The target is a putative bacterial transcriptional regulator with C-terminal CBS domains, and the sequence used here may be only one domain of it. Its binding site combined a largely hydrophobic helical face with a more polar loop and nearby helix residues.

Target sequence: MSIAFEKLKARLLANPKVKAEYDALAPEFEIAAELLRARLRAGLSQAELAARMGTSQSTIARLENGQTLPSTKTLLRFAEATGSKMHVRLSAA

The starting binder was a 113-residue nanobody: DVQLVESGGGLVQPGGSLRLSCAASESTFSNYTMAWYRQGPGEQRELVAVITSNGLALYADSVKGRFTISRDNAKNMVYLLMSNLRPEDTAVYYCNRDNTGPWGQGTQVTVSS

Backbone model:
């Protein structure tokens, strides 16, 4: 995560309303970054990955932008299509 | 057909800065993840940075904290601001749409004292 992004994030989260909305979306954003890394590691376009997963390029774009919270089934299919392994950890708040 | 034109390269001293630009000809540019790659002498092309259509950016470890990728969807432009350049950053730099071809001619960056 870049230094410029961390500064922007800190400024936005100083607003309590923005922080509450951001916290509600954090899993989608963290997942989005990991999905993007996995696809790029595999050398696949969004269209190529979509074909492997039996879905549309626009669905991949929404997942990678953090617009959609994927199901565990979707994460497993994404991992298989990109040659990745999925590990899930839940940590205390 | 998409054409990508890289520019902004040049000769700089170690510690210097450059801003690379990538102009895209296609009006649907705003829908794509865009990336910068580089290829050094005798090396394979490697990913440097990527930016999604709505601005999520990821970087290679070798350039984190020194390079910044950005985009201007209204102008169909992608930029790479390179700071604190090192001789190891010497390469031809290419932009590319969504890790697909075709590849442009690239722009040469040379970091030398």

All structures and outcomes were computed, with binding judged from predicted complexes and never measured. Numbering is sequential along each chain, not by an antibody scheme.

In the starting model, the binder's framework Leu47 and CDR2 residues Val50, Leu56 and Leu58 covered the target helix from Ala32 to Leu40. Thr52, Ser53 and Asn54, also in CDR2, gathered around target Asn65, while CDR3 reached target Arg39, Ser45 and Gln46. Each variant mutated the working design, meaning the best binder so far, and was compared with it.

The first variant was Thr52Ile/Tyr59Lys. Thr52 had hydrogen-bonded to target Asn65, whereas Tyr59 had no steady contact. Taken together, the mutations appeared to disfavor predicted binding. No reliable pose emerged, so new contacts could not be read, but isoleucine lacks the hydroxyl needed for that hydrogen bond.

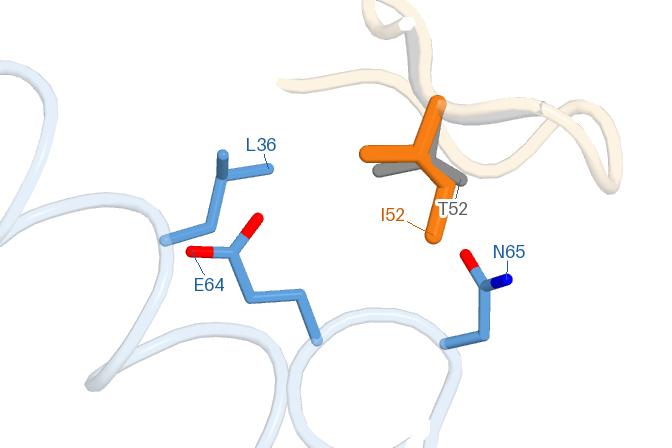
Thr52Ile is overlaid on the earlier pose, with the old side chain gray, the new one orange, and target Leu36, Glu64 and Asn65 blue. Throughout, dashed lines are the polar contacts of just the one model drawn; the discussion ignores those that don't recur across predictions.

Thr33Asn/Asp98Phe changed CDR1 and CDR3. Thr33 had grazed target Arg39, Gln46 and Glu64. Asp98 had formed a salt bridge with target Arg39, rested against Ser45 and Gln46, and hydrogen-bonded to the Gln46 backbone. This variant was predicted to perform worse than the working design. Its placement was uncertain, plausibly because a phenyl ring can supply neither the charge nor the hydrogen bonding of a carboxylate.

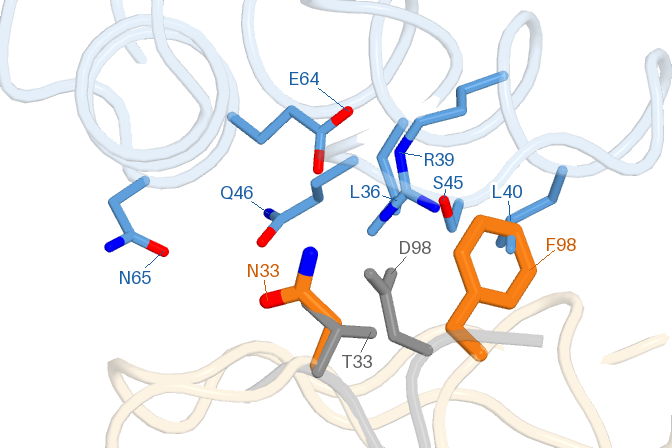
Thr33Asn/Asp98Phe is overlaid on the earlier pose near target Arg39, Gln46 and Glu64.

Val50Thr/Asp98Arg altered the same aspartate and a valine that lay against target Leu40. The computed outcome was a less stable complex. No convincing pose was found. Arginine would face the like charge of target Arg39, and threonine would bring a hydroxyl into a hydrophobic contact, so either could have been responsible.

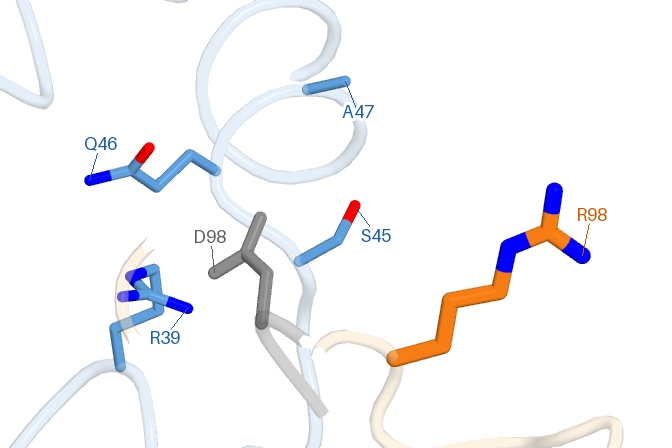
Asp98Arg is overlaid on the earlier pose beside target Arg39, Ser45 and Gln46.

Next came Asn54Glu/Leu58Phe. Asn54 had touched target Asn65 and hydrogen-bonded to its backbone, while Leu58 lay on target Leu36 and Arg37. Predicted affinity went down. The binder could not be placed reliably, leaving both the added charge and the bulkier ring as possible causes.

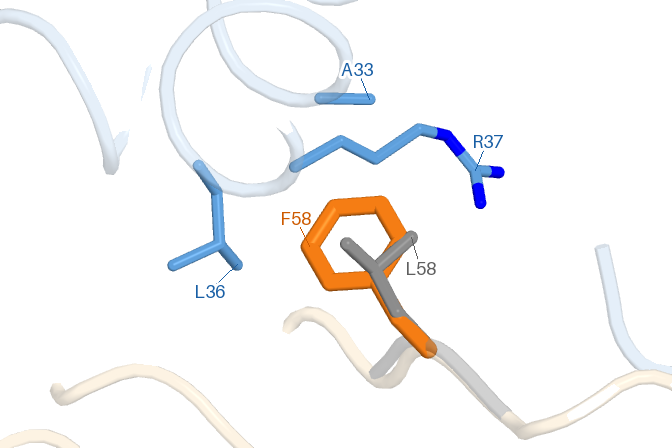
Leu58Phe is overlaid on the earlier pose beside target Ala33, Leu36 and Arg37.

Asp98Leu/Asn99Tyr replaced the partner of target Arg39 and its CDR3 neighbor, which brushed target Gly43 and Leu44. Once these mutations were made, the modelled interaction was undermined. There was no dependable pose. Leucine branches like aspartate but is uncharged, so the missing salt bridge was a likely factor.

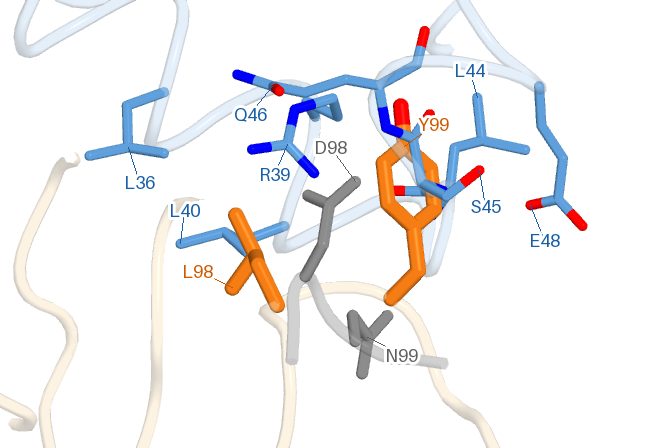
Asp98Leu/Asn99Tyr is overlaid on the earlier pose near target Arg39, Leu44 and Gln46.

Asn54Thr/Tyr59Leu changed a contact with target Asn65 and a tyrosine without a steady partner. Expected affinity showed no real departure from the working design, and the pair was not kept. Thr54 still touched and hydrogen-bonded to Asn65, suggesting that one small polar residue could stand in for another, although binder Leu56 lost its contact with target Ala33.

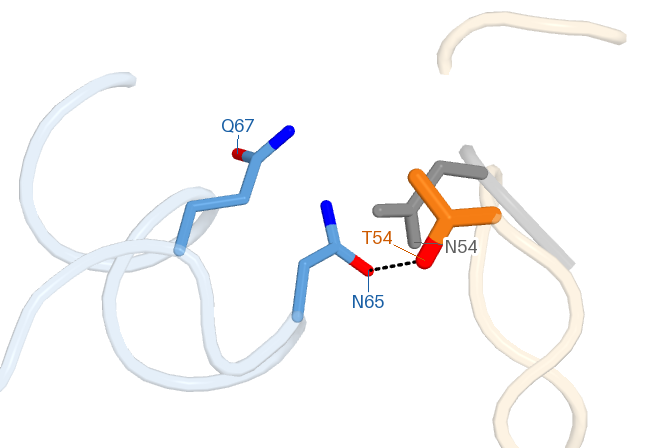
Asn54Thr is shown with target Asn65 and Gln67.

In Ser53Thr/Asn54Gln, both original residues had hydrogen-bonded to target Asn65. As a pair, the mutations appeared neutral for predicted binding and were set aside. Thr53 kept its hydrogen bond, Gln54 touched Asn65 and bonded to it through its own backbone, and binder Leu58 reached target Ala33. These conservative exchanges probably preserved the local chemistry.

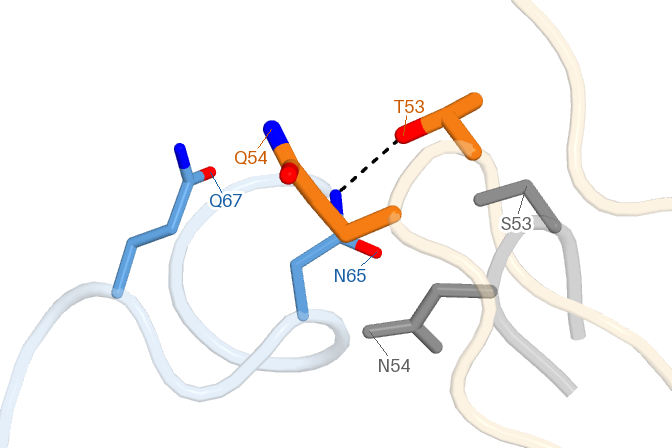
Ser53Thr/Asn54Gln is shown with target Asn65 and Gln67.

Thr33Val/Leu56Phe replaced the threonine near target Arg39, Gln46 and Glu64 and the leucine on target Ala32 and Ala33. This variant performed far better in the predictions and became the working design. Phe56 retained the alanine contacts and reached target Phe29, while Val33 touched the target only lightly. Binder Leu58 gained target Ala33, and binder Asn99 settled against target Gly43 and hydrogen-bonded to the Leu44 backbone, although binder Ser53 and Asn54 lost their hydrogen bonds to target Asn65. Alanines leave room on a helix for a broad ring, so better hydrophobic packing was a plausible explanation, but neither mutation was tested alone.

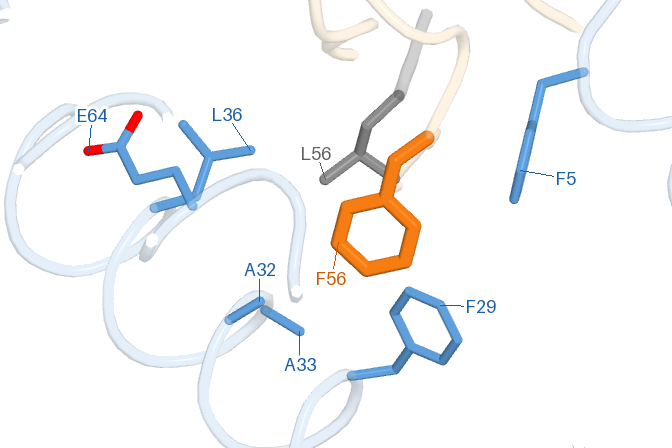
Leu56Phe is shown with target Phe5, Phe29, Ala32, Ala33 and Leu36.

Tyr32Ala/Arg97Tyr changed CDR1 and CDR3 residues that had no persistent target contact. Predicted affinity stayed about the same, and the working design was retained. Neither replacement engaged the target, which probably explained why such large chemical changes mattered so little.

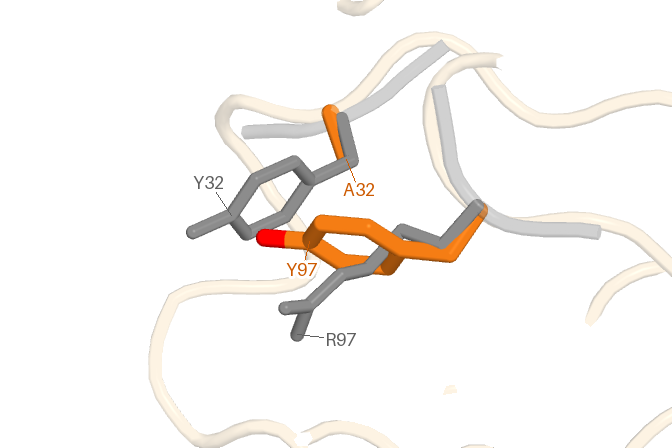
Tyr32Ala/Arg97Tyr is shown with no target residue close enough to draw.

Val33Lys/Asp98Tyr removed the salt bridge to target Arg39 and the valine that skimmed target Leu36, Arg39, Gln46 and Glu64. With both in place, the predicted interaction was severely undermined. No trustworthy pose remained, perhaps because the binder had lost a negative charge and gained a positive one near that arginine.

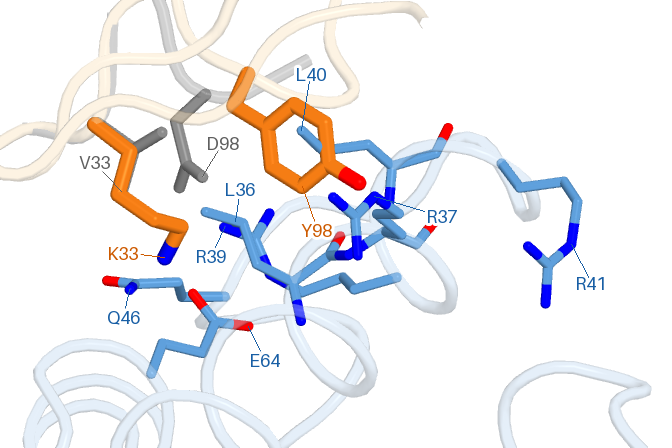
Val33Lys/Asp98Tyr is overlaid on the earlier pose near target Arg39, Gln46 and Glu64.

Gly55Ala/Asp98Asn altered a CDR2 glycine with no steady contact and the aspartate facing target Arg39. Expected affinity showed a steep decline. The pose was unresolved. Asparagine keeps aspartate's size without its charge, which suggested that the charge mattered, though replacing a flexible glycine could also have strained CDR2.

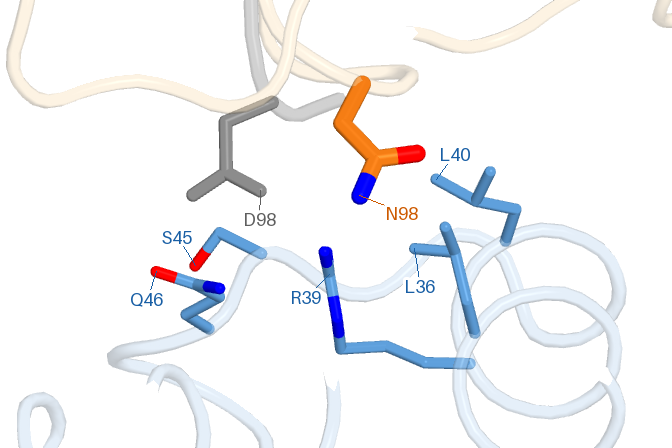
Asp98Asn is overlaid on the earlier pose beside target Arg39, Ser45 and Gln46.

Val33Ile/Thr100Ser involved light contacts: Val33 with target Leu36, Arg39, Gln46 and Glu64, and Thr100 with target Ser45. Together, the mutations appeared to disfavor predicted binding strongly. No reliable pose resulted, and the earlier contacts did not explain so large a loss. Limited room at binder position 33 was one possibility.

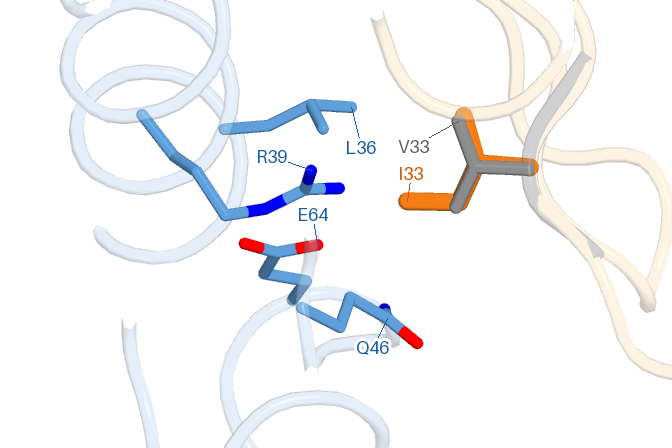
Val33Ile is overlaid on the earlier pose among target Leu36, Arg39, Gln46 and Glu64.

Val33Ser/Phe56Leu changed the same valine and the ring lying on target Phe29, Ala32 and Ala33. The variant was predicted to perform far worse than the working design. It could not be placed with confidence. Losing the ring probably cost packing, but the starting design had held a pose with Leu56 and differed from this variant only at position 33, implicating serine too.

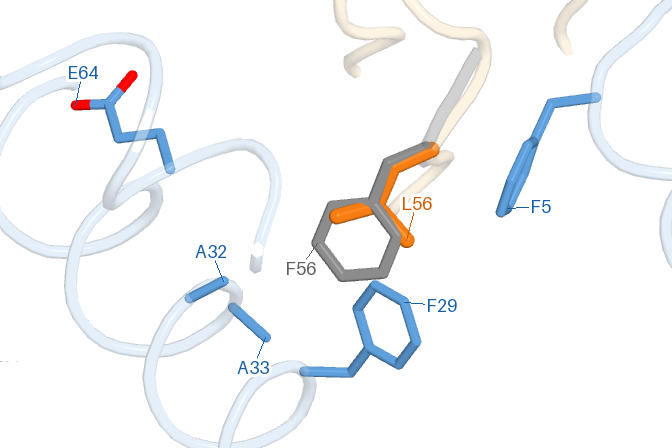
Phe56Leu is overlaid on the earlier pose beside target Phe29, Ala32 and Ala33.

In Asn54Leu/Ala57Thr, the asparagine had rested on target Asn65, by now without a hydrogen bond, and the alanine had no steady contact. The computed outcome was a more stable complex, and both mutations joined the working design. Leu54 lay against target Asn65 and Gln67, binder Ser53 regained its hydrogen bond to Asn65, and Thr57 made no lasting contact. Leucine's broader packing was the likelier cause, although an indirect effect of Thr57 remained possible.

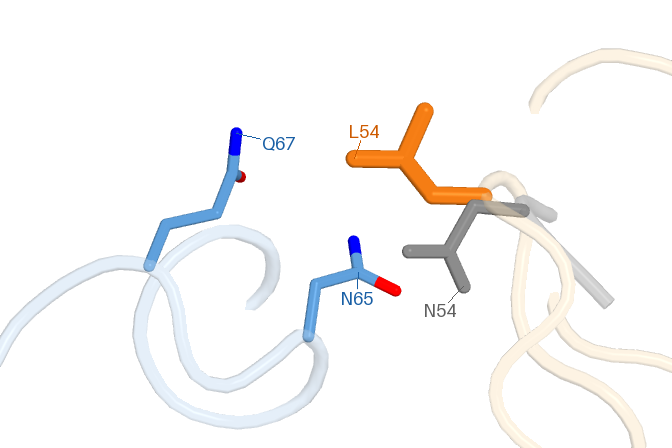
Asn54Leu is shown with target Asn65 and Gln67.

Asp98Leu/Asn99Phe returned to CDR3, where Asp98 engaged target Arg39, Ser45 and the Gln46 backbone, and Asn99 lay on target Gly43 and Leu44, bonding to the latter's backbone. Predicted affinity fell sharply. No clear pose emerged, probably because hydrocarbon side chains could not replace these polar bonds.

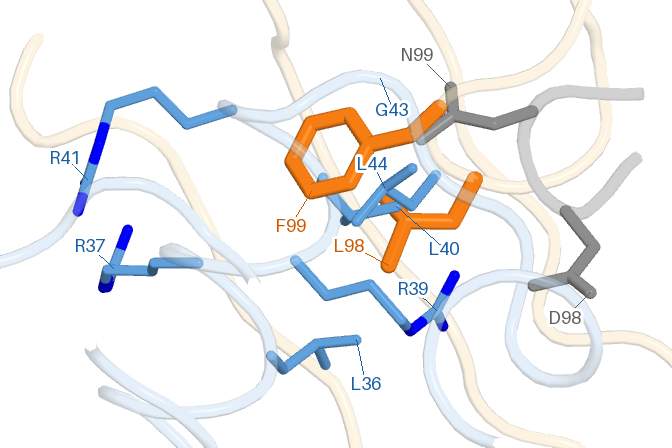
Asp98Leu/Asn99Phe is overlaid on the earlier pose near target Arg39, Gly43 and Leu44.

Asn31Gln/Arg97Tyr exchanged CDR1 and CDR3 residues with no steady target partners. Once they were exchanged, the modelled interaction was greatly weakened. Neither new residue engaged the target, but binder Asn99 shifted its packing and hydrogen bond from target Leu44 to Leu40, hinting at a rearranged CDR3. Since Arg97Tyr had been tolerated alongside Tyr32Ala, the cause could have been Gln31 or the tyrosine's different surroundings.

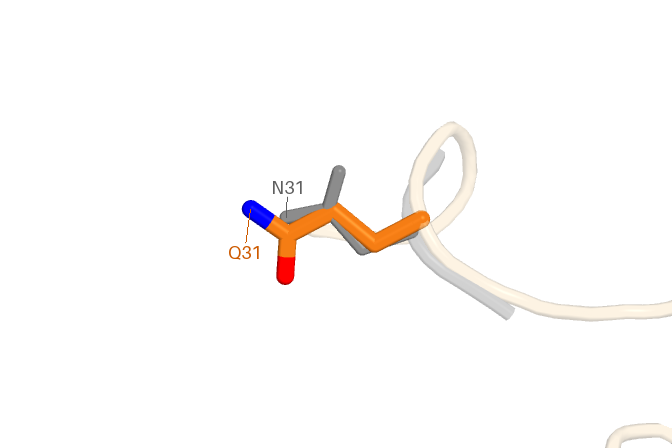
Asn31Gln is shown with no target residue close enough to draw.

Leu58Ala/Asp98Leu replaced the leucine on target Ala33, Leu36 and Arg37 and the aspartate paired with target Arg39. Expected affinity declined far below that of the working design. The binder had no settled placement, plausibly because it gave up helix packing and the salt bridge at once.

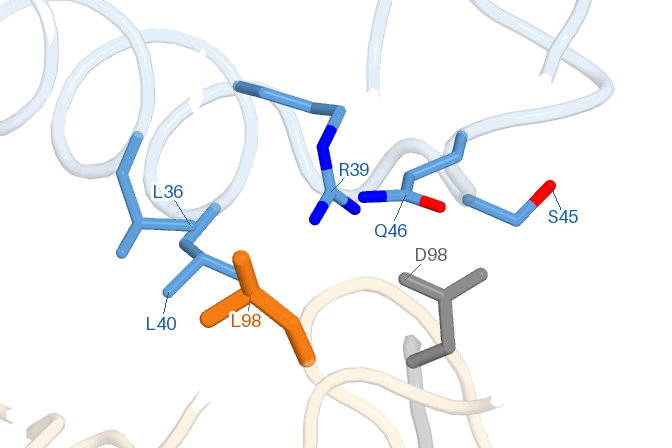
Asp98Leu is overlaid on the earlier pose beside target Arg39, Ser45 and Gln46.

In Ser53Asn/Thr100Trp, the serine had hydrogen-bonded to target Asn65 and the threonine had grazed target Ser45. Jointly, the mutations appeared highly unfavorable for predicted binding. Asn53 bonded to target Gln46 instead, and Trp100 found no steady partner. Binder Val33, Leu54 and Phe56 gained packing on target Gln46, Ala61 and Leu36, respectively, but Leu54 left target Gln67 and Asn99 let go of target Leu44. The binder seemed to have shifted into a poorer fit despite its new contacts.

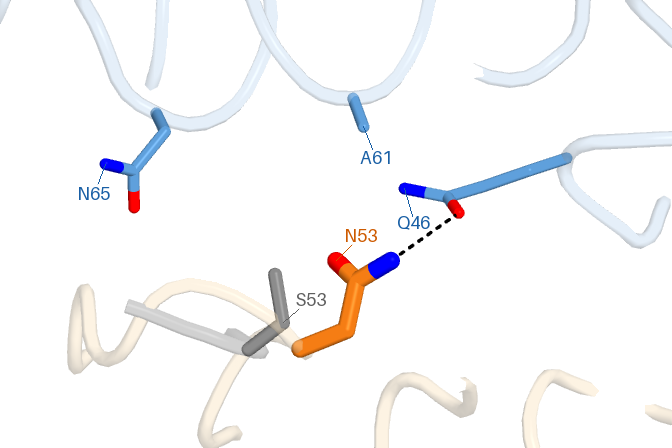
Ser53Asn is shown with target Gln46, Ala61 and Asn65.

Asp98Ser/Asn99Gly shortened the residues that held target Arg39 and the stretch from Gly43 to Gln46. The computed outcome was a much less stable complex. No credible pose was obtained. Small replacements had now fared poorly just as bulky ones had, suggesting that lost polar bonds mattered beyond any crowding.

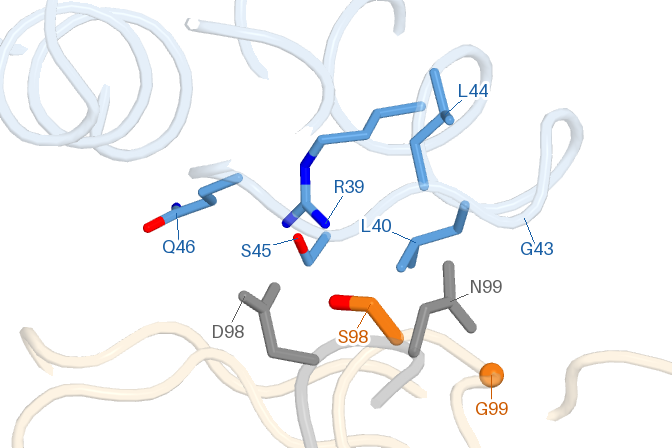
Asp98Ser/Asn99Gly is overlaid on the earlier pose near target Arg39, Gly43, Leu44 and Gln46.

The best design overall carried Thr33Val/Asn54Leu/Leu56Phe/Ala57Thr. It was predicted to bind far better than the start, with a moderately confident interface.

Final sequence: DVQLVESGGGLVQPGGSLRLSCAASESTFSNYVMAWYRQGPGEQRELVAVITSLGFTLYADSVKGRFTISRDNAKNMVYLLMSNLRPEDTAVYYCNRDNTGPWGQGTQVTVSS

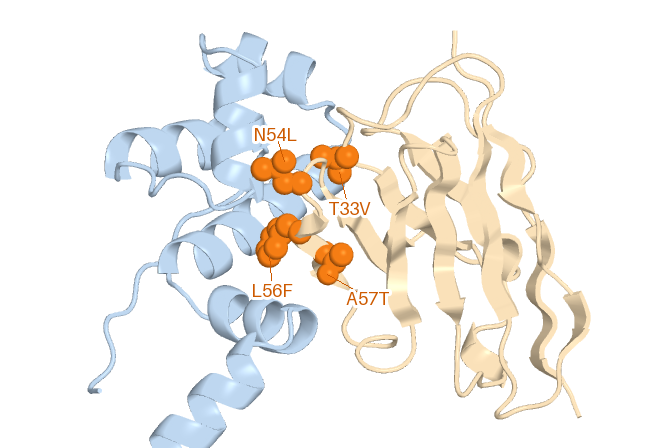
The final complex is shown with the target pale blue, the binder pale orange, and side chains that differ from the start as orange spheres.

Against this target, the predictions favored hydrophobic cover for the helix. Binder Phe56 supplied an aromatic ring at target Phe29, Ala32 and Ala33, while binder Leu47, Val50 and Leu58 provided aliphatic packing from Ala33 to Leu40. Around target Asn65, the favored arrangement was hydroxyl side chains at binder positions 52 and 53, with leucine at the more tolerant position 54 extending to target Gln67.

In CDR3, the predictions favored aspartate at 98, for target Arg39 and the Gln46 backbone, and asparagine at 99, for target Gly43 and the Leu44 backbone. Every variant lacking Asp98 fared worse, although each carried a second mutation. At binder position 33, valine accompanied the largest gain, whereas asparagine, lysine, isoleucine and serine appeared only in poorer variants. With the caution that all mutations came in pairs, the predictions argued against removing the charge at 98, replacing Asn99, shrinking the side chains at 56 and 58, or assuming that a residue without target contacts is free to change.